Fitting a nanobody to a helix-hairpin-helix protein

The starting design is a nanobody that rests its three binding loops (CDRs) and part of its framework against a helix-hairpin-helix domain-containing protein from Phenylobacterium.

Target sequence: MDLNTASVESMAKLVGLDRAYDLLLWRPYLDWSELGAVPGFGPALIAKLKTAGARIKLPGDPRTFCDQLNLPR

Starting binder sequence: EVQLVESGGGVVQPGGSLRLSCAASGSISGIKIMYWYRQAAGIERELIATITRGGLTLYVDSVKGRFTISRDNSENTMYLQMNSLRAEDTGLYYCAAVLILRREIYVYWGQGTLVTVSS

Predicted starting complex, target first:
Amino acid sequence: MDLNTASVESMAKLVGLDRAYDLLLWRPYLDWSELGAVPGFGPALIAKLKTAGARIKLPGDPRTFCDQLNLPR
Amino acid sequence: EVQLVESGGGVVQPGGSLRLSCAASGSISGIKIMYWYRQAAGIERELIATITRGGLTLYVDSVKGRFTISRDNSENTMYLQMNSLRAEDTGLYYCAAVLILRREIYVYWGQGTLVTVSS
């Protein structure tokens, strides 16, 4: 699961719906250190995501985030 | 509330360069990401580049290799260095800033700065 592009539904299976929406709001992520800024994401929850196989892939296209931020493409 | 002011637009010949600035002021803590957009006459605004708080920069294909987005760490100012300008780069250039406050997204726009590429 890529934290920059995964659906809110797939993220919610790991962290619950409220935390999945927080993950969506704080996109994009450059690396794992940026998850510390997301409310409720302490070291234990971040470690849970890593153990579950979550990853951070840098997107090549800035338009990837437009729909989720309600921005023009 | 955040205020954004673009500057640096002007008239240049094809192949020329311009550097645009976007100065952010007001309640600027919490800006997570900033964007450059442009709008040619008769066309909707299009995203061209972005920079995140963490320094991730992304570009659309039409400007890759010609435009560079950067940020002044001490001034909350974002820049767009525009090289090898073409006539199709003509348009009104906007900056935008995205904030998160109490789980709400706020998007602020500047007024724009005009870039004209003309022989």
């Amino acid at each position: 699961m890529d934290l920059n592009t995964a659906s809110v539904e797939s993220m919610a299976k790991l962290v619950g719906l409220d935390r999945a929406y927080d993950l969506l709001l704080w996109r994009p992520y450059l690396d794992w250190s940026e998850l510390g800024a997301v409310p409720g994401f302490g070291p234990a929850l971040i470690a849970k995501l890593k153990t579950a196989g979550a990853r951070i892939k840098l997107p090549g296209d800035p338009r990837t985030f437009c729909d989720q931020l309600n921005l023009p493409r | 509330e955040v205020q954004l002011v673009e500057s640096g637009g002007g008239v240049v010949q094809p192949g020329g360069s311009l550097r645009l600035s976007c100065a952010a002021s007001g309640s600027i803590s919490g800006i997570k990401i900033m964007y450059w957009y442009r709008q040619a006459a008769g066309i909707e605004r299009e995203l061209i580049a972005t920079i995140t708080r963490g320094g991730l920069t992304l570009y659309v294909d039409s400007v890759k290799g010609r435009f560079t987005i950067s940020r002044d760490n001490s001034e909350n100012t974002m820049y767009l260095q525009m090289n090898s300008l073409r006539a199709e780069d003509t348009g009104l250039y906007y900056c935008a800033a995205v904030l998160i406050l109490r789980r709400e997204i706020y998007v602020y726009w500047g007024q724009g700065t005009l870039v004209t590429v003309s022989s």

All structures and changes in binding here are computed predictions, unconfirmed by measurement. Numbering runs sequentially along each chain, without an antibody scheme.

CDR1 meets the target around Trp26 and Pro28, CDR2 covers target Leu30 and Pro62, and CDR3 lies against target Leu25 and Leu69. Each step mutates the reference, meaning the best binder so far, and is compared with it.

How do p.Lys32Arg, p.Val98Leu and p.Arg103Ile together affect affinity? Predicted affinity decreases. In the reference, Lys32 hydrogen-bonds to the target backbone, Val98 grazes target Leu71, and Arg103 forms a salt bridge with target Asp22. Isoleucine cannot keep that bridge, but the variant has no reliable pose to confirm a cause.

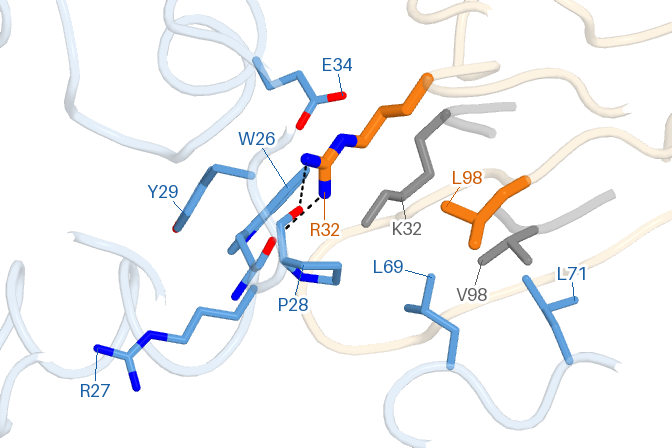
Mutations p.Lys32Arg and p.Val98Leu near target Trp26 and Leu71, with old side chains gray, new ones orange and target residues blue. Here and below, any dashes link polar atoms that lie close in one sampled model; only those that persist from model to model count as bonds in the text.

After p.Lys32Val and p.Arg103Trp, does binding go down? Yes, it is predicted to fall. The pose is uncertain, though valine lacks the hydrogen-bonding tip of lysine, and tryptophan has no charge to offer target Asp22.

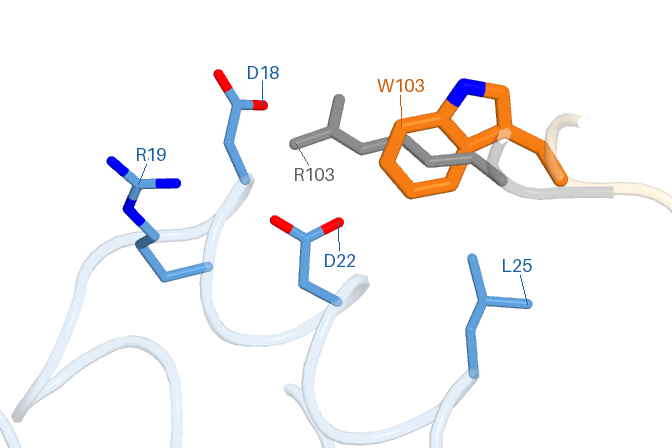
Mutation p.Arg103Trp near target Asp22 and Leu25.

Should a variant with p.Ile33Leu, p.Tyr35Glu and p.Arg103Ser keep, gain or lose binding? It is expected to lose a great deal. Binder Ile33 normally touches target Pro28, and binder Tyr35 covers target Leu71. A charge beside that leucine and a missing salt bridge could both hurt, but the new contacts are unknown.

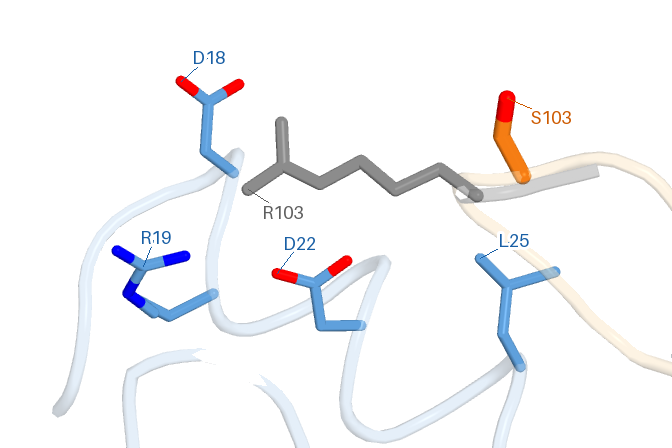
Mutation p.Arg103Ser, overlaid on the reference pose, near target Asp22 and Leu25.

Is the combination of p.Lys32Asp, p.Tyr35Trp and p.Tyr59Arg a gain, a loss or neutral? A large predicted loss. The variant cannot be placed with confidence, but aspartate reverses the charge of binder Lys32 and cannot donate its hydrogen bonds to the target backbone.

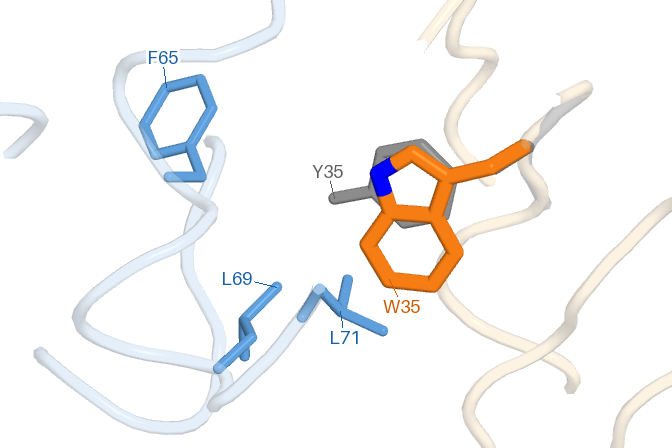
Mutation p.Tyr35Trp, overlaid on the reference pose, near target Phe65 and Leu71.

Is it true that p.Lys32Arg with p.Leu56Ser costs some binding? No, predicted binding stays about level, and the reference stands. Binder Arg32 still bonds to the target backbone and adds a salt bridge to target Glu34. Binder Ser56 trades contact with target Leu58 for a hydrogen bond to target Asp31. Gains and losses may cancel.

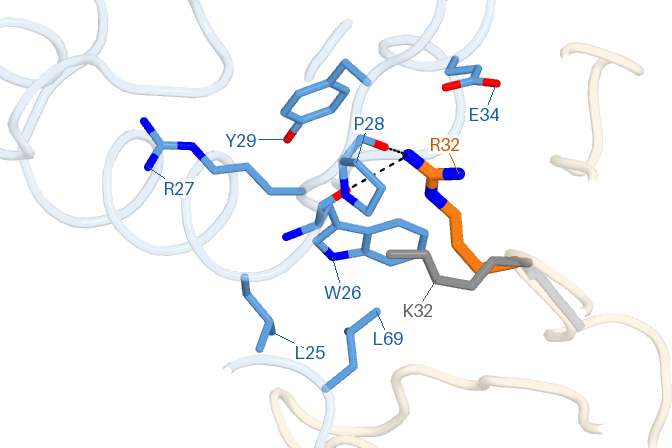
Mutation p.Lys32Arg near target Trp26, Pro28 and Glu34.

Would p.Lys32Phe, p.Leu58Asn and p.Ile100Leu make binding weaker or stronger? Much weaker, by prediction. In the reference, Leu58 lies along the target's Pro59 to Pro62 loop, and binder Ile100 covers target Leu25 and Trp26. No dependable pose emerges, so poorer packing and the lost lysine bonds are only possible causes.

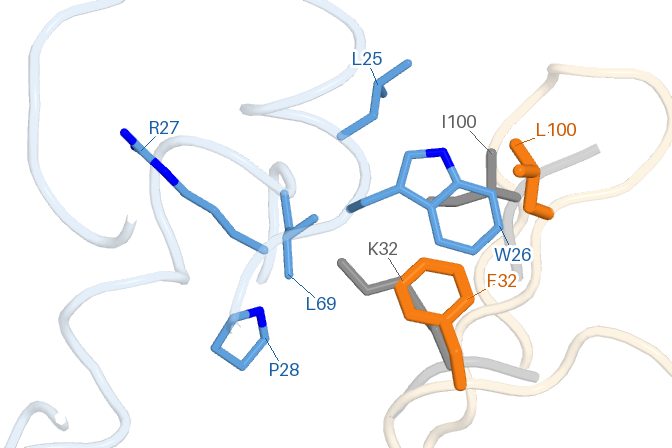
Mutations p.Lys32Phe and p.Ile100Leu, overlaid on the reference pose, near target Leu25 and Trp26.

What do p.Leu56Phe, p.Leu58Ile and p.Arg103Tyr do to affinity? Computed affinity decreases. They reshape the CDR2 surface facing target Leu30 and Pro62 and remove the charge paired with target Asp22. How the new side chains settle is unclear.

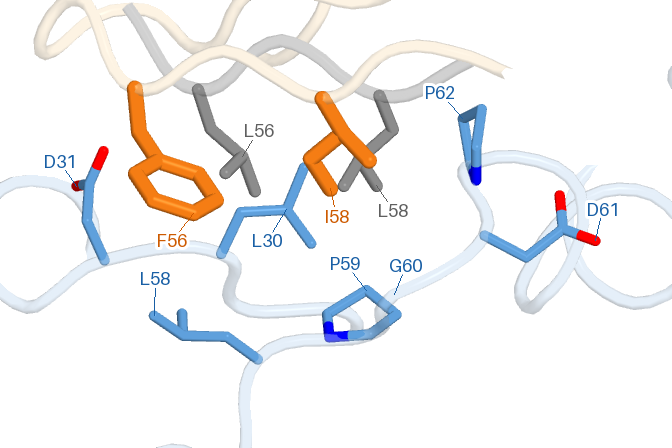
Mutations p.Leu58Ile and p.Leu56Phe near target Leu30 and Pro62.

Does binding drop after p.Tyr35Ala, p.Leu56Ile and p.Tyr59Arg? Yes, modelled binding drops. Alanine removes the ring that covers target Leu71, a plausible cost, although the pose is too doubtful to tell.

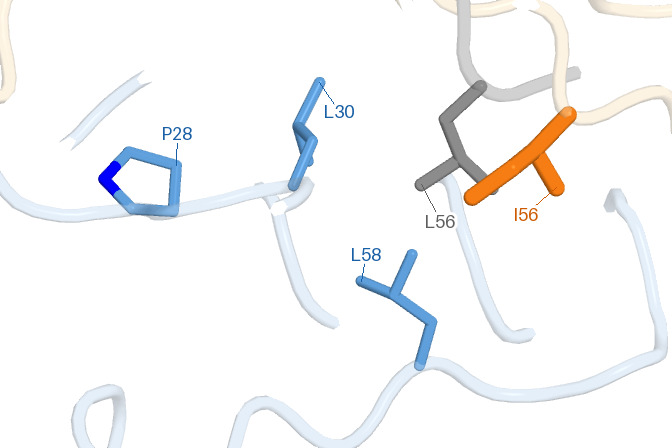
Mutation p.Leu56Ile near target Pro28, Leu30 and Leu58.

Is p.Leu56Ser with p.Ile105Arg expected to keep, gain or lose binding? It is expected to gain, and both mutations enter the reference. Binder Ser56 again bonds to target Asp31. Where Ile105 offers only packing, binder Arg105 keeps contact with target Leu69 and hydrogen-bonds to the backbone of target Leu25 and Gln68. Its long stem and polar tip seem to suit this site, though neither mutation is tested alone.

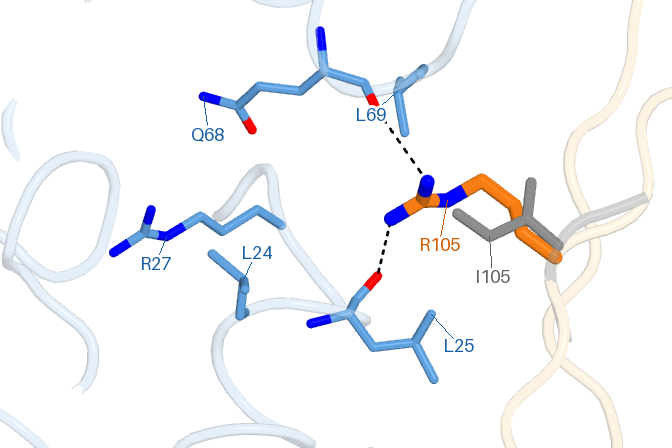
Mutation p.Ile105Arg near target Leu25, Gln68 and Leu69.

Does p.Lys32Arg with p.Ile33Tyr count as gain, loss or neutral? A predicted loss. Binder Arg32 gains a salt bridge to target Glu34, while binder Tyr33 stays on target Pro28 and adds hydrogen bonds to the target backbone. These apparently better contacts do not explain the result.

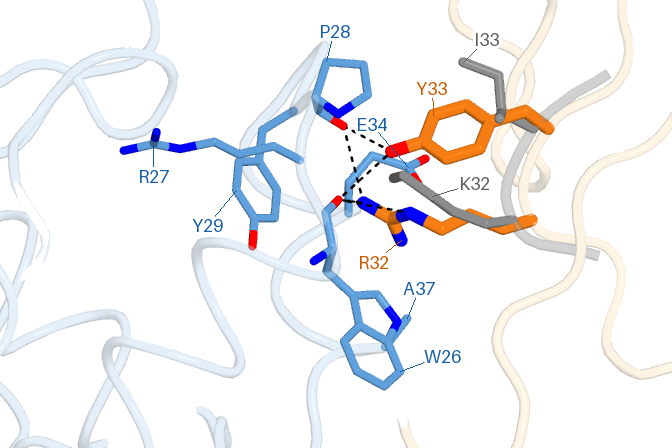
Mutations p.Lys32Arg and p.Ile33Tyr near target Trp26, Pro28 and Glu34.

Would p.Thr52Ala, p.Val98Leu and p.Ile100Met cost the binder some binding? No, predicted binding improves, and all three are carried forward. Binder Ala52 gives up a hydrogen bond to target Glu34 but stays against target Leu30. The longer binder Leu98 reaches target Leu69, and binder Met100 keeps the contacts with target Leu25 and Trp26. Better hydrophobic fit may outweigh the lost bond, but the credit belongs to the set.

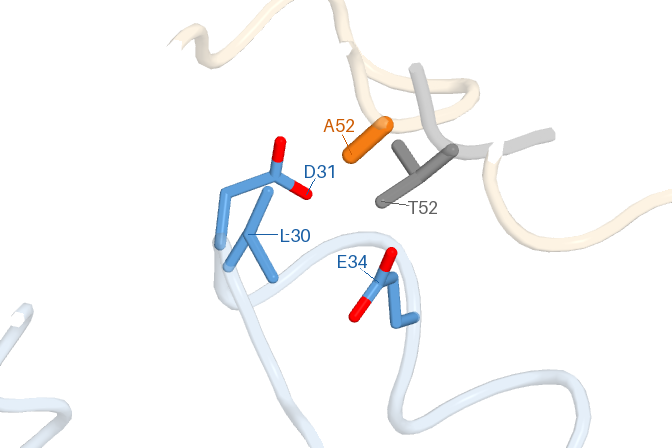
Mutation p.Thr52Ala near target Leu30, Asp31 and Glu34.

With p.Ile28Thr, p.Ala52Thr and p.Leu98Thr, is binding weaker or stronger? Weaker, the prediction says. Binder Thr52 recovers its bond to target Glu34, but binder Thr98 loses the packing against target Leu69, which may matter more. Binder position 28 makes no lasting contact either way.

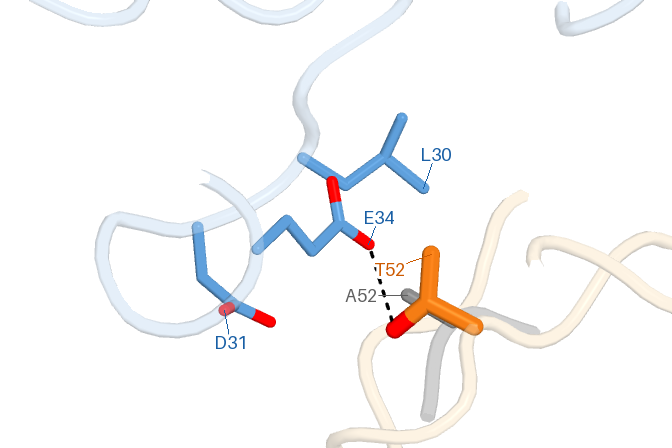
Mutation p.Ala52Thr near target Leu30, Asp31 and Glu34.

How does affinity respond to p.Leu58Asn and p.Arg105Ile? Predicted affinity falls sharply. Binder Asn58 gains a bond to the backbone of target Pro59 but leaves target Leu30 and Leu58. Binder Ile105 loses the arginine's hydrogen bonds and only brushes the target. Both sites probably contribute.

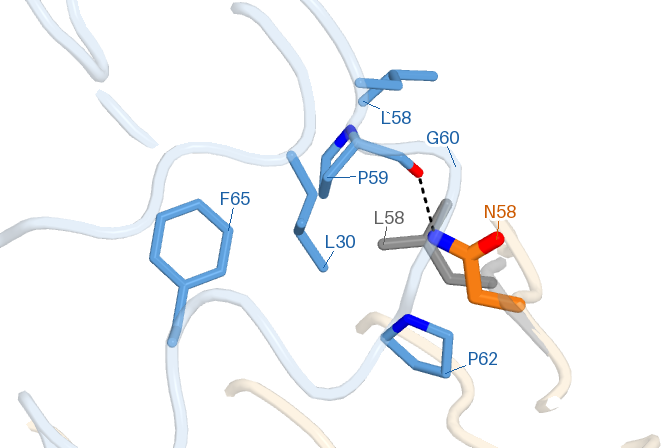
Mutation p.Leu58Asn near target Leu30, Pro59 and Pro62.

Does binding go down with p.Lys32Met and p.Leu58Trp? Yes, steeply in the prediction. Binder Met32 touches target Leu30 but loses the lysine's backbone bonds and its salt bridge, present in this reference, to target Glu34. Binder Trp58 lies toward target Asp61 and Arg63, and the whole pose shifts, perhaps because the ring is too bulky for the leucine's place.

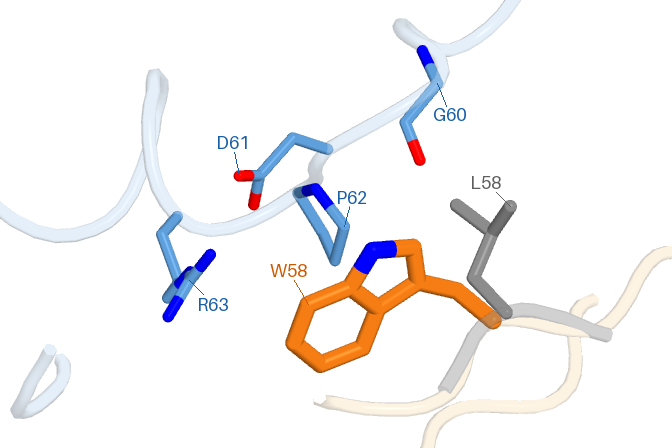
Mutation p.Leu58Trp near target Gly60 to Arg63, with the old binder overlaid on the new pose.

Should p.Ile33Arg, p.Ser56Ile and p.Met100Val keep, gain or lose binding? A heavy loss is expected. Binder Arg33 takes over the salt bridge to target Glu34 from binder Lys32, so it may add little. Meanwhile binder Ile56 forfeits the hydrogen bonds to target Leu30 and Asp31, and the shorter binder Val100 leaves target Leu25.

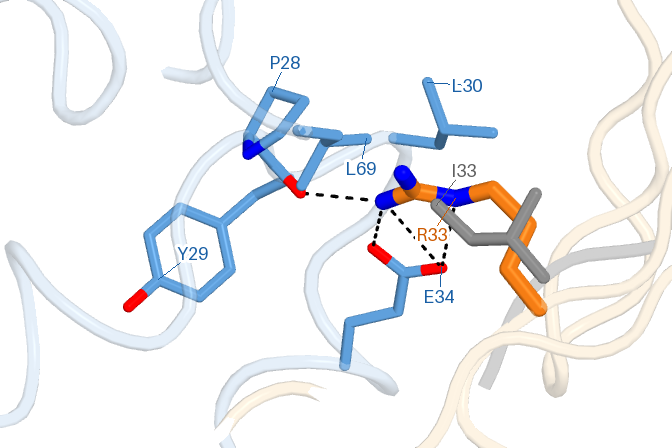
Mutation p.Ile33Arg near target Pro28, Leu30 and Glu34.

Do p.Tyr35Phe, p.Thr50Ile and p.Ser56Trp amount to a gain, a loss or no change? A large computed loss. Binder Phe35 adds contact with target Cys66, and binder Ile50 and Trp56 reach target Phe65. The serine's hydrogen bonds disappear, however, as does one from binder Lys64 to target Gly60. Extra packing apparently fails to compensate.

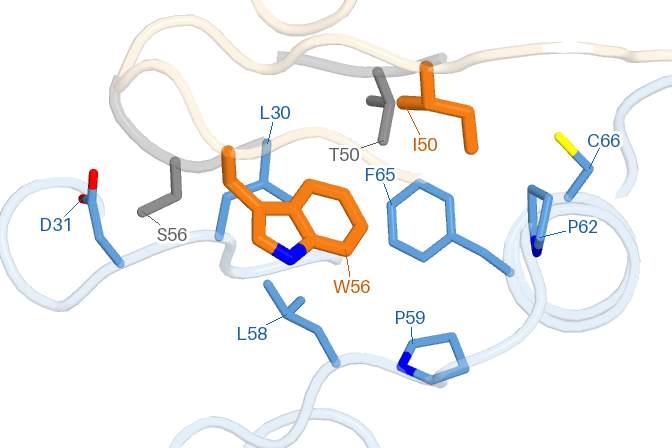
Mutations p.Ser56Trp and p.Thr50Ile near target Leu30, Asp31 and Phe65.

Is it true that p.Leu58Lys with p.Tyr59Asn costs binding? Yes, much of the predicted binding is lost. Binder Lys58 keeps target Pro62 but abandons target Leu30, Leu58 and Pro59, a nonpolar patch that probably suits a charge poorly. Binder position 59 is peripheral before and after. Elsewhere, binder Lys64 and Arg105 lose bonds to target Gly60 and Gln68.

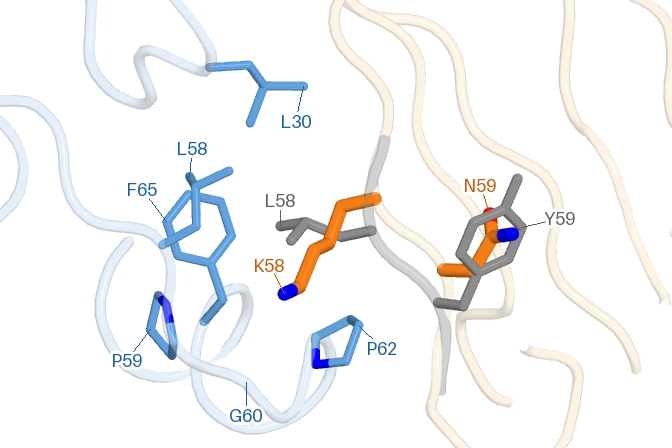
Mutations p.Leu58Lys and p.Tyr59Asn near target Leu30, Gly60 and Pro62.

Would p.Leu98Ile with p.Arg103Lys bind more weakly or more strongly? More weakly, as modelled. Binder Ile98 touches target Leu71 instead of Leu69. Binder Lys103 preserves the salt bridge to target Asp22 but loses target Trp26, suggesting that shape matters even when charge and hydrophobicity are conserved.

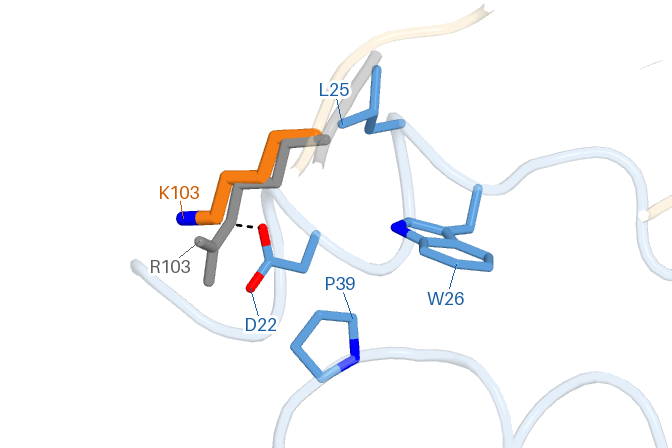
Mutation p.Arg103Lys near target Asp22, Leu25 and Trp26.

The best design overall carries p.Thr52Ala, p.Leu56Ser, p.Val98Leu, p.Ile100Met and p.Ile105Arg. It is predicted to bind far better than the start, with moderate confidence in its interface.

Final binder sequence: EVQLVESGGGVVQPGGSLRLSCAASGSISGIKIMYWYRQAAGIERELIATIARGGSTLYVDSVKGRFTISRDNSENTMYLQMNSLRAEDTGLYYCAALLMLRRERYVYWGQGTLVTVSS

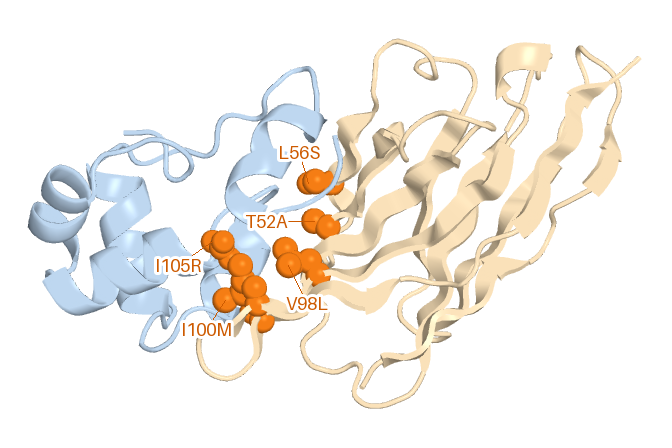
The final complex, with the target pale blue, the binder pale orange and the changed side chains as orange spheres.

The predictions favor a binder that covers this target's nonpolar patches with well-fitted side chains: Leu58 between target Leu30 and the Pro59 to Pro62 loop, a small Ala52 on target Leu30, Leu98 on target Leu69, and Met100 on target Leu25 and Trp26. Binder Ile33 and Tyr35 remain against target Pro28 and Leu71.

Around that packing, they favor polar anchors: binder Lys32 and Arg105 reaching the target backbone, Ser56 bonding to target Asp31, and Arg103 pairing with target Asp22. They disfavor variants with polar or bulky residues at binder position 58, hydrophobic replacements for binder Ser56, or no positive charge at binder positions 32, 103 or 105. Because the mutations come in groups, each of these preferences is an inference.